Scientist: The binder covers a surface formed mostly by strands on the DUF7837 domain-containing protein from Haloferacales.

The target sequence is: MKLNDWMEGESHAPPSPLMTDSPPPLGHCPSCEREISAAWKLIEYDQADGDTGIFAECPSCEKVVKPE

The starting minibinder, of 82 residues, is: SKRDRQMRAAIALIRRGINQLAAIRANPGPDSRRKLERNKSLFAALQEIYPDLKAQDVSKDLAAEYARLLDLFKKSINAVDS

In silico complex, binder last:
Amino acid sequence: MKLNDWMEGESHAPPSPLMTDSPPPLGHCPSCEREISAAWKLIEYDQADGDTGIFAECPSCEKVVKPE
Amino acid sequence: SKRDRQMRAAIALIRRGINQLAAIRANPGPDSRRKLERNKSLFAALQEIYPDLKAQDVSKDLAAEYARLLDLFKKSINAVDS
């Protein structure tokens, strides 16, 4: 059981919007469709076509995936 | 260079995966299968990335180290998976 550190409540939406903005999610896991937050990013790389590639670990299925 | 940083980050992931597989071999547990499967998917991702990084402005020494570590990672997976 590791959930004993801290829990955000419903009232955590304070008037400090610049400091409370989270980075946008990376996309969805192609297997389980769970939204993957930026915290799960493993690696970002430049692809040969010039686009940026990202691999992340899906927290639900625990696999390394390309978010969609 | 930016590509060198990306390759060094990937190398660090490979080294961590190899170490985790060695730990599974030394002390198998109830999570060993799940960790093995995660490392298989990590290997596939890092194998896919390699030609994109190698084709760009990256140190030849880093590219050679990446290739060597990919081979070792595959062998480490096979050792646990067998």

How do they meet?

Colleague: The binder's first two helices lie against the target's hydrophobic Leu42, Ile43, Tyr45, Phe55 and Val64, and form salt bridges with its Asp46, Glu57, Glu62 and Lys66. Every structure, gain, loss and neutral effect here is computed rather than measured.

Scientist: What happens on swapping the binder's aspartate 4 to alanine and lysine 74 to glutamine?

Colleague: The variant is predicted to be neutral, so the starting design remains the incumbent, our best so far. These positions, in helices 1 and 3, make no lasting target contact before or after.

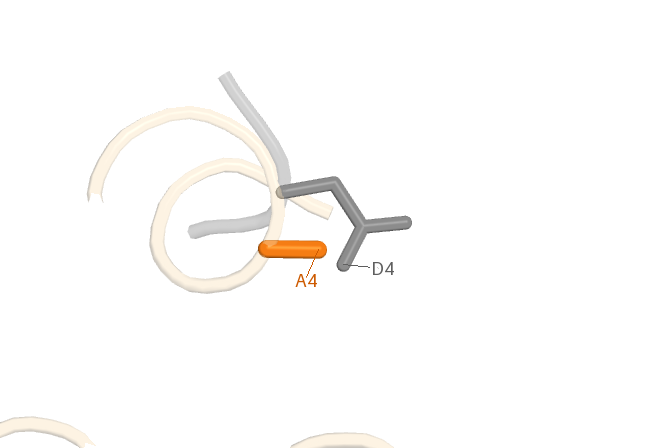
Aspartate 4 to alanine, with the old side chain gray and the new orange; target residues, blue elsewhere, are too distant to appear. Here and below, any dashes link polar atoms that lie close in one sampled model; the text goes by what most predictions agree on, which may be fewer bonds.

Scientist: And lysine 2 to threonine with isoleucine 49 to glutamine?

Colleague: That is predicted to destabilize the complex severely. Position 2 loses its salt bridge to target Asp46. In helix 2, Ile49 rests against target Tyr45 and Phe55, whereas polar Gln49 keeps only Tyr45. Binder Glu48 also loses its bridge to target Lys66. Either swap could be responsible.

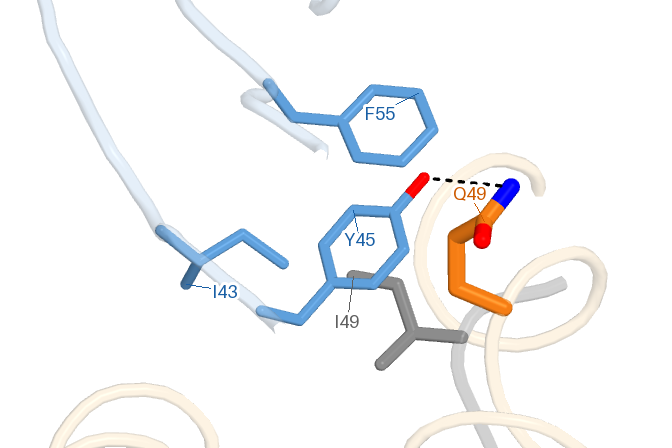
Isoleucine 49 to glutamine, beside target Ile43, Tyr45 and Phe55.

Scientist: What about lysine 2 to methionine and arginine 38 to methionine?

Colleague: They are predicted to be tolerated, leaving the incumbent in place. Their salt bridges to target Asp46 and Glu57 disappear, but Met38 in helix 2 lies along target Glu57, Glu62 and Lys63, which may compensate.

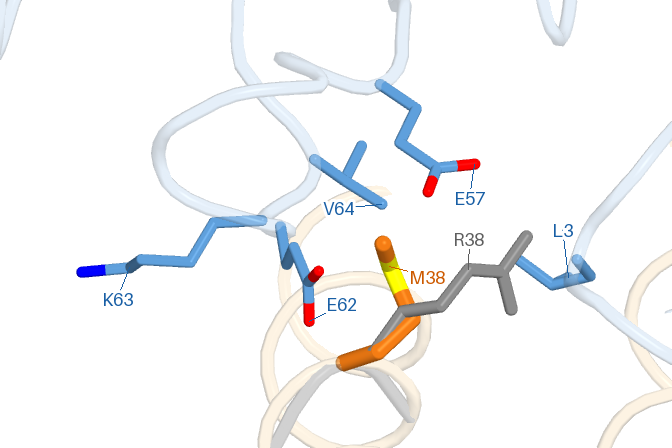
Arginine 38 to methionine near target Glu57, Glu62 and Lys63, with the old binder overlaid on the new pose.

Scientist: Leucine 13 to alanine, plus serine 41 to threonine?

Colleague: The modelled interface holds steady, and neither is kept. Ala13 in helix 1 gives up leucine's contacts with target Leu42 and Ile43, though binder Leu46 now meets Ile43. Thr41 in helix 2 retains a hydroxyl and the hydrogen bond to target Val64's backbone, and also touches target Lys63.

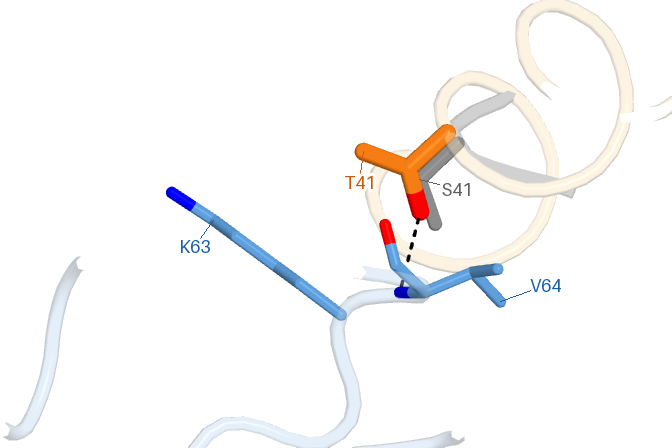
Serine 41 to threonine, beside target Lys63 and Val64.

Scientist: How about arginine 38 to methionine with serine 41 to alanine?

Colleague: The modelled interface deteriorates. Met38 again forfeits the bridge to target Glu57, Ala41 loses the hydrogen bond to target Val64, and binder Leu42 leaves that valine. Since Met38 is tolerated in another pairing, the missing hydroxyl is the likelier cause, though it is not isolated.

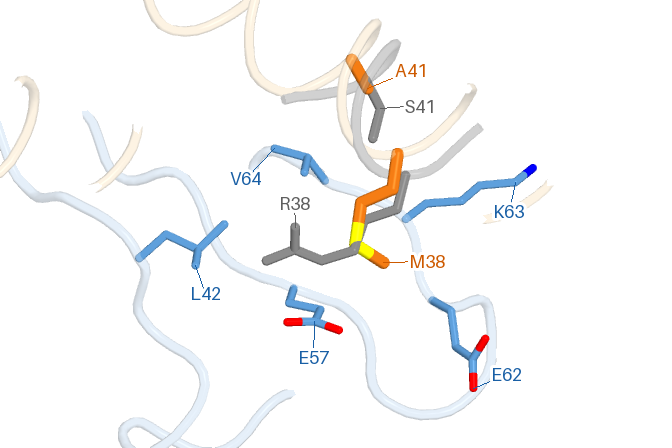
Arginine 38 to methionine and serine 41 to alanine, near target Glu57, Glu62 and Val64.

Scientist: And lysine 2 to arginine with alanine 9 to glutamine?

Colleague: This variant is predicted to stabilize the complex and becomes the incumbent. Arg2 preserves the bridge to target Asp46, while the longer Gln9 in helix 1 hydrogen-bonds to target Leu42's backbone. Elsewhere, binder Glu48 gains contact with target Phe55, but binder Gln6 loses its hold on target Tyr45 and Asp46. Neither swap can take sole credit.

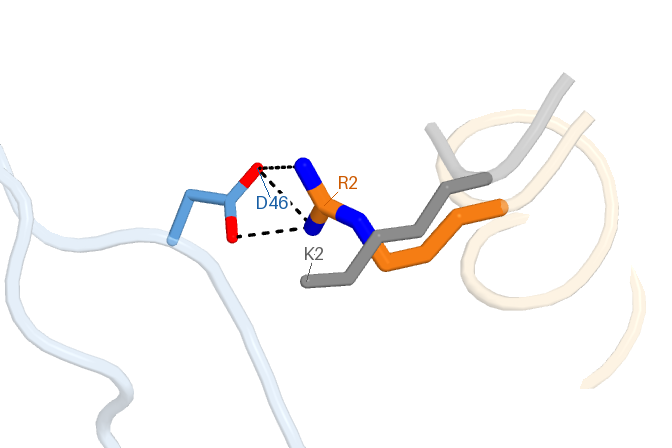
Lysine 2 to arginine, beside target Asp46.

Scientist: What of glutamine 6 to histidine and isoleucine 49 to phenylalanine?

Colleague: Together they are predicted to be highly damaging. His6 settles against target Glu44 and Tyr45, and Phe49 still meets target Tyr45 and Phe55 but loses Ile43. The binder shifts, and its Glu48 bridge to target Lys66 breaks. The rings may fit poorly in the original arrangement.

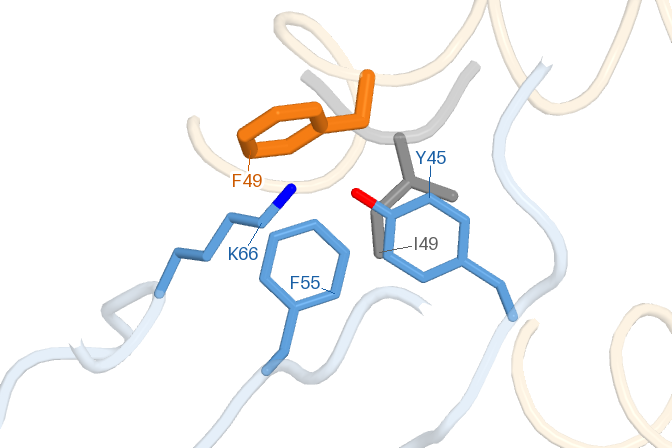
Isoleucine 49 to phenylalanine near target Tyr45, Phe55 and Lys66, with the old binder overlaid on the new pose.

Scientist: Isoleucine 11 to methionine, with arginine 34 to alanine?

Colleague: The modelled interface improves, and both carry forward. Position 11 has no persistent target contact either way, and Ala34 in helix 2 only grazes target Glu62, where arginine rests. Binder Gln6 regains target Tyr45 and hydrogen-bonds to target Asp46's backbone and side chain, so the benefit may be indirect.

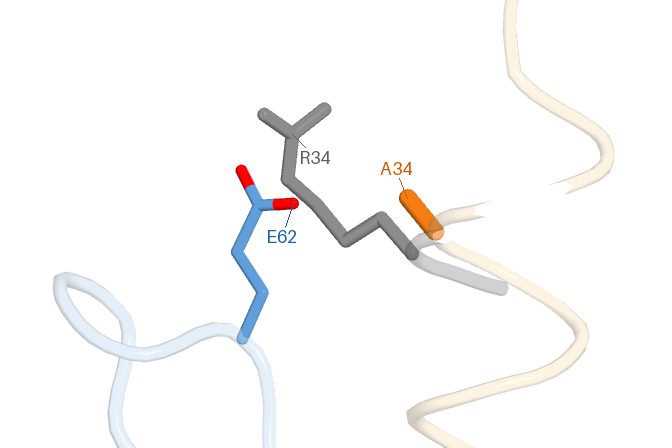
Arginine 34 to alanine, beside target Glu62.

Scientist: What follows from alanine 10 to methionine and leucine 13 to lysine?

Colleague: The effect is predicted to be neutral, so the incumbent stays. Both new helix 1 side chains lean on target Ile43, and Lys13 trades packing against target Leu42 for a hydrogen bond to its backbone. Binder Glu48 leaves target Phe55, perhaps offsetting any gain.

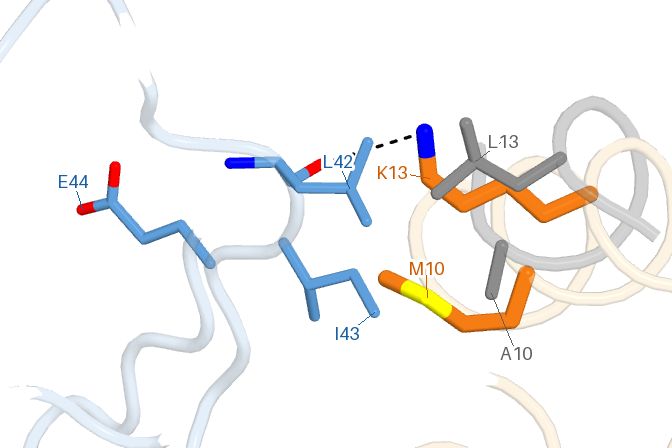
Leucine 13 to lysine and alanine 10 to methionine, near target Leu42, Ile43 and Glu44.

Scientist: And alanine 45 to tryptophan with glutamine 56 to phenylalanine?

Colleague: The modelled interface deteriorates sharply. Trp45 in helix 2 extends beyond target Phe55 to Val64, Val65 and Lys66, but binder Glu48 loses Phe55 and Lys66, and binder Ile49 loses target Ile43, suggesting crowding. In the loop, Phe56 touches target Asp46 without glutamine's hydrogen bond to its backbone.

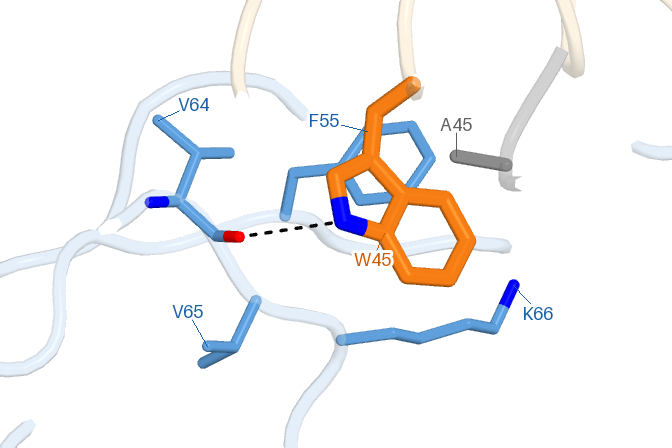
Alanine 45 to tryptophan, among target Phe55, Val64, Val65 and Lys66.

Scientist: How about proline 51 to alanine and aspartate 81 to alanine?

Colleague: The pair is predicted to be beneficial, giving a new incumbent. These sites in helices 2 and 3 have no steady contacts with the target to explain it. Alanine favors helices, so it may support the binder's fold.

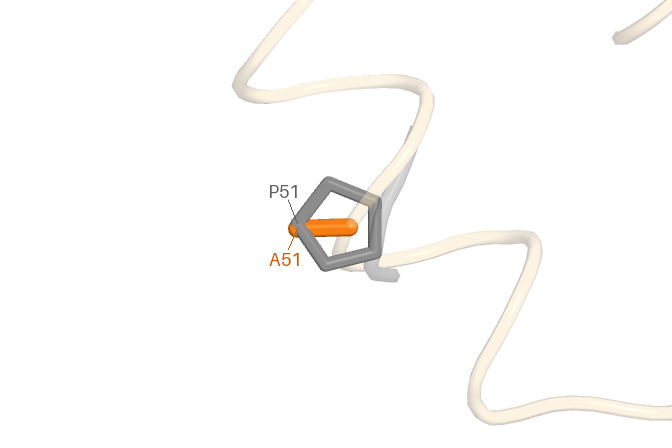
Proline 51 to alanine, with no target residue near enough to show.

Scientist: Alanine 45 to methionine, plus aspartate 52 to serine?

Colleague: That is predicted to be deleterious. Met45 adds target Val64 and Val65 to its Phe55 contact. Ser52 in helix 2 keeps target Tyr45 but exchanges packing against Gln47 and Ala48 for hydrogen bonds to the target backbone at Asp46 and Ala48. Extra bulk at 45 or lost packing at 52 may outweigh the additions.

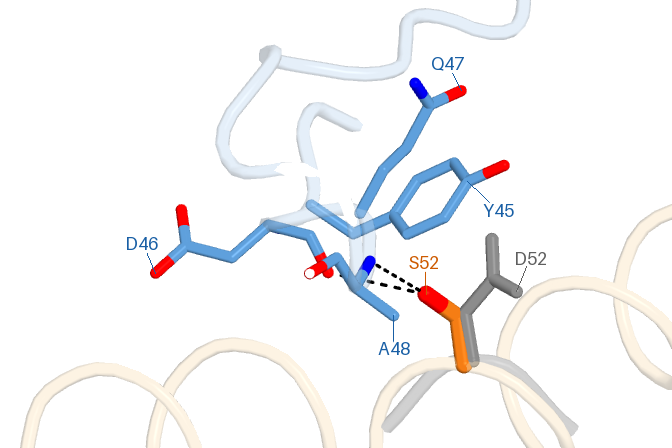
Aspartate 52 to serine, beside target Tyr45, Asp46, Gln47 and Ala48.

Scientist: What about arginine 3 to histidine and tyrosine 66 to phenylalanine?

Colleague: They are predicted to be tolerated, without displacing the incumbent. His3 stays against target Asp46, with a hydrogen bond that may substitute for the salt bridge. Binder position 66, in helix 3, remains outside the interface.

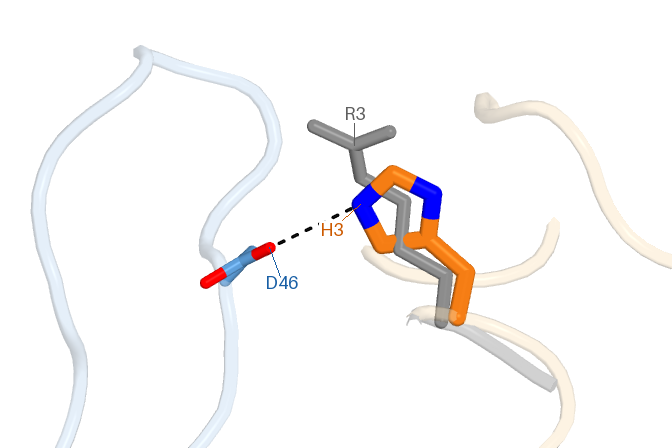
Arginine 3 to histidine, beside target Asp46.

Scientist: And glutamine 9 to serine with asparagine 27 to arginine?

Colleague: The modelled interface is essentially unchanged, and the incumbent stands. By now Gln9 lacks its earlier hydrogen bond and merely brushes target Ile43 and Glu44, so serine probably has little to lose. Neither residue at loop position 27 engages the target.

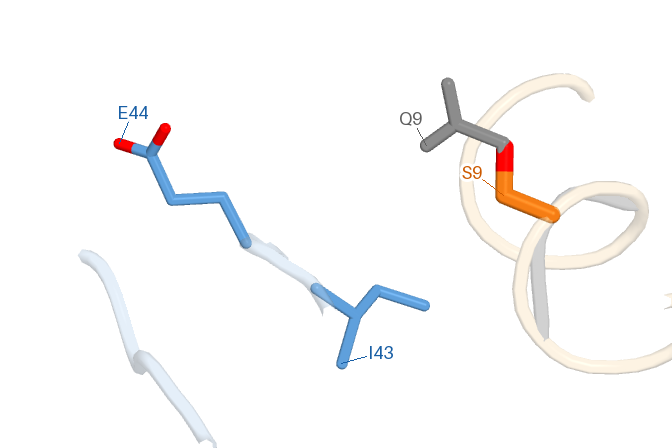
Glutamine 9 to serine, near target Ile43 and Glu44.

Scientist: What of glutamate 48 to tryptophan and glutamine 56 to isoleucine?

Colleague: This variant is predicted to destabilize the complex greatly. Trp48 touches target Phe55 and Lys66 but cannot form a salt bridge. Ile56 meets target Ala48 instead of hydrogen-bonding to target Asp46's backbone. The binder moves, and its Arg2 and Arg3 both lose their bridges to Asp46.

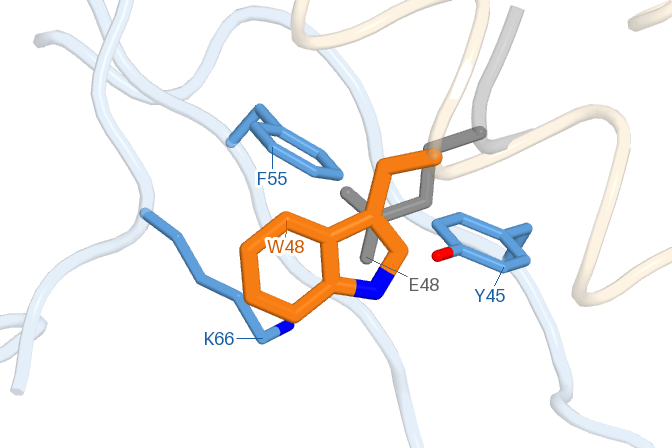
Glutamate 48 to tryptophan, near target Tyr45, Phe55 and Lys66.

Scientist: Leucine 13 to proline, with glutamate 48 to proline?

Colleague: The pair is predicted to be damaging. Pro13 keeps target Ile43 and adds Leu42, but Pro48 loses the bridge to target Lys66 and only skims Tyr45 and Phe55. Proline may also distort both helices.

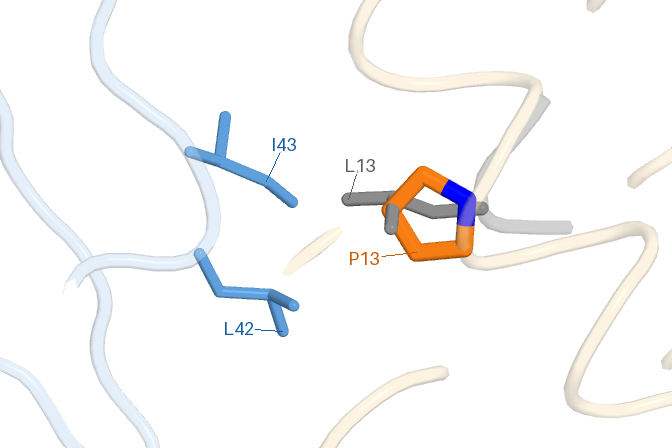
Leucine 13 to proline, beside target Leu42 and Ile43.

Scientist: Which design is best overall?

Colleague: The one combining lysine 2 to arginine, alanine 9 to glutamine, isoleucine 11 to methionine, and arginine 34, proline 51 and aspartate 81 each to alanine. Its modelled interface improves greatly over the start and is predicted with confidence.

Its sequence is: SRRDRQMRQAMALIRRGINQLAAIRANPGPDSRAKLERNKSLFAALQEIYADLKAQDVSKDLAAEYARLLDLFKKSINAVAS

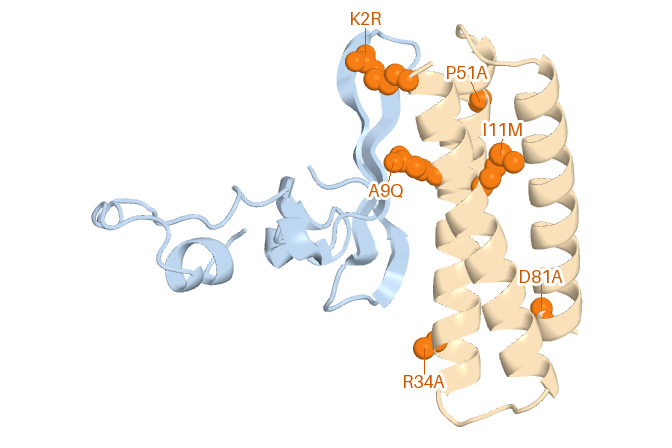
The final complex, with the target pale blue, the binder pale orange and side chains that differ from the start as orange spheres.

Scientist: So what does this target want from a binder?

Colleague: The predictions favor compact hydrophobic side chains at the center: binder Ala45 against target Phe55, Ile49 across target Ile43, Tyr45 and Phe55, and Leu42 against target Val64. Around these, they favor a hydroxyl at 41 for target Val64's backbone, glutamate at 48 for target Lys66, and aspartate at 52 against target Tyr45, Gln47 and Ala48. Target Asp46 takes hydrogen bonds from binder Gln6 and Gln56 and salt bridges from Arg2 and Arg3.

Binder positions 2, 3, 13 and 38 accept some alternatives, and helix-friendly residues away from the interface may help. Because the swaps come in pairs, single-position lessons are inferences, but the predictions argue against bulk at 45, glutamine or phenylalanine at 49, losing the charge at 48, hydrophobic residues at 56, and prolines within the contacting helices.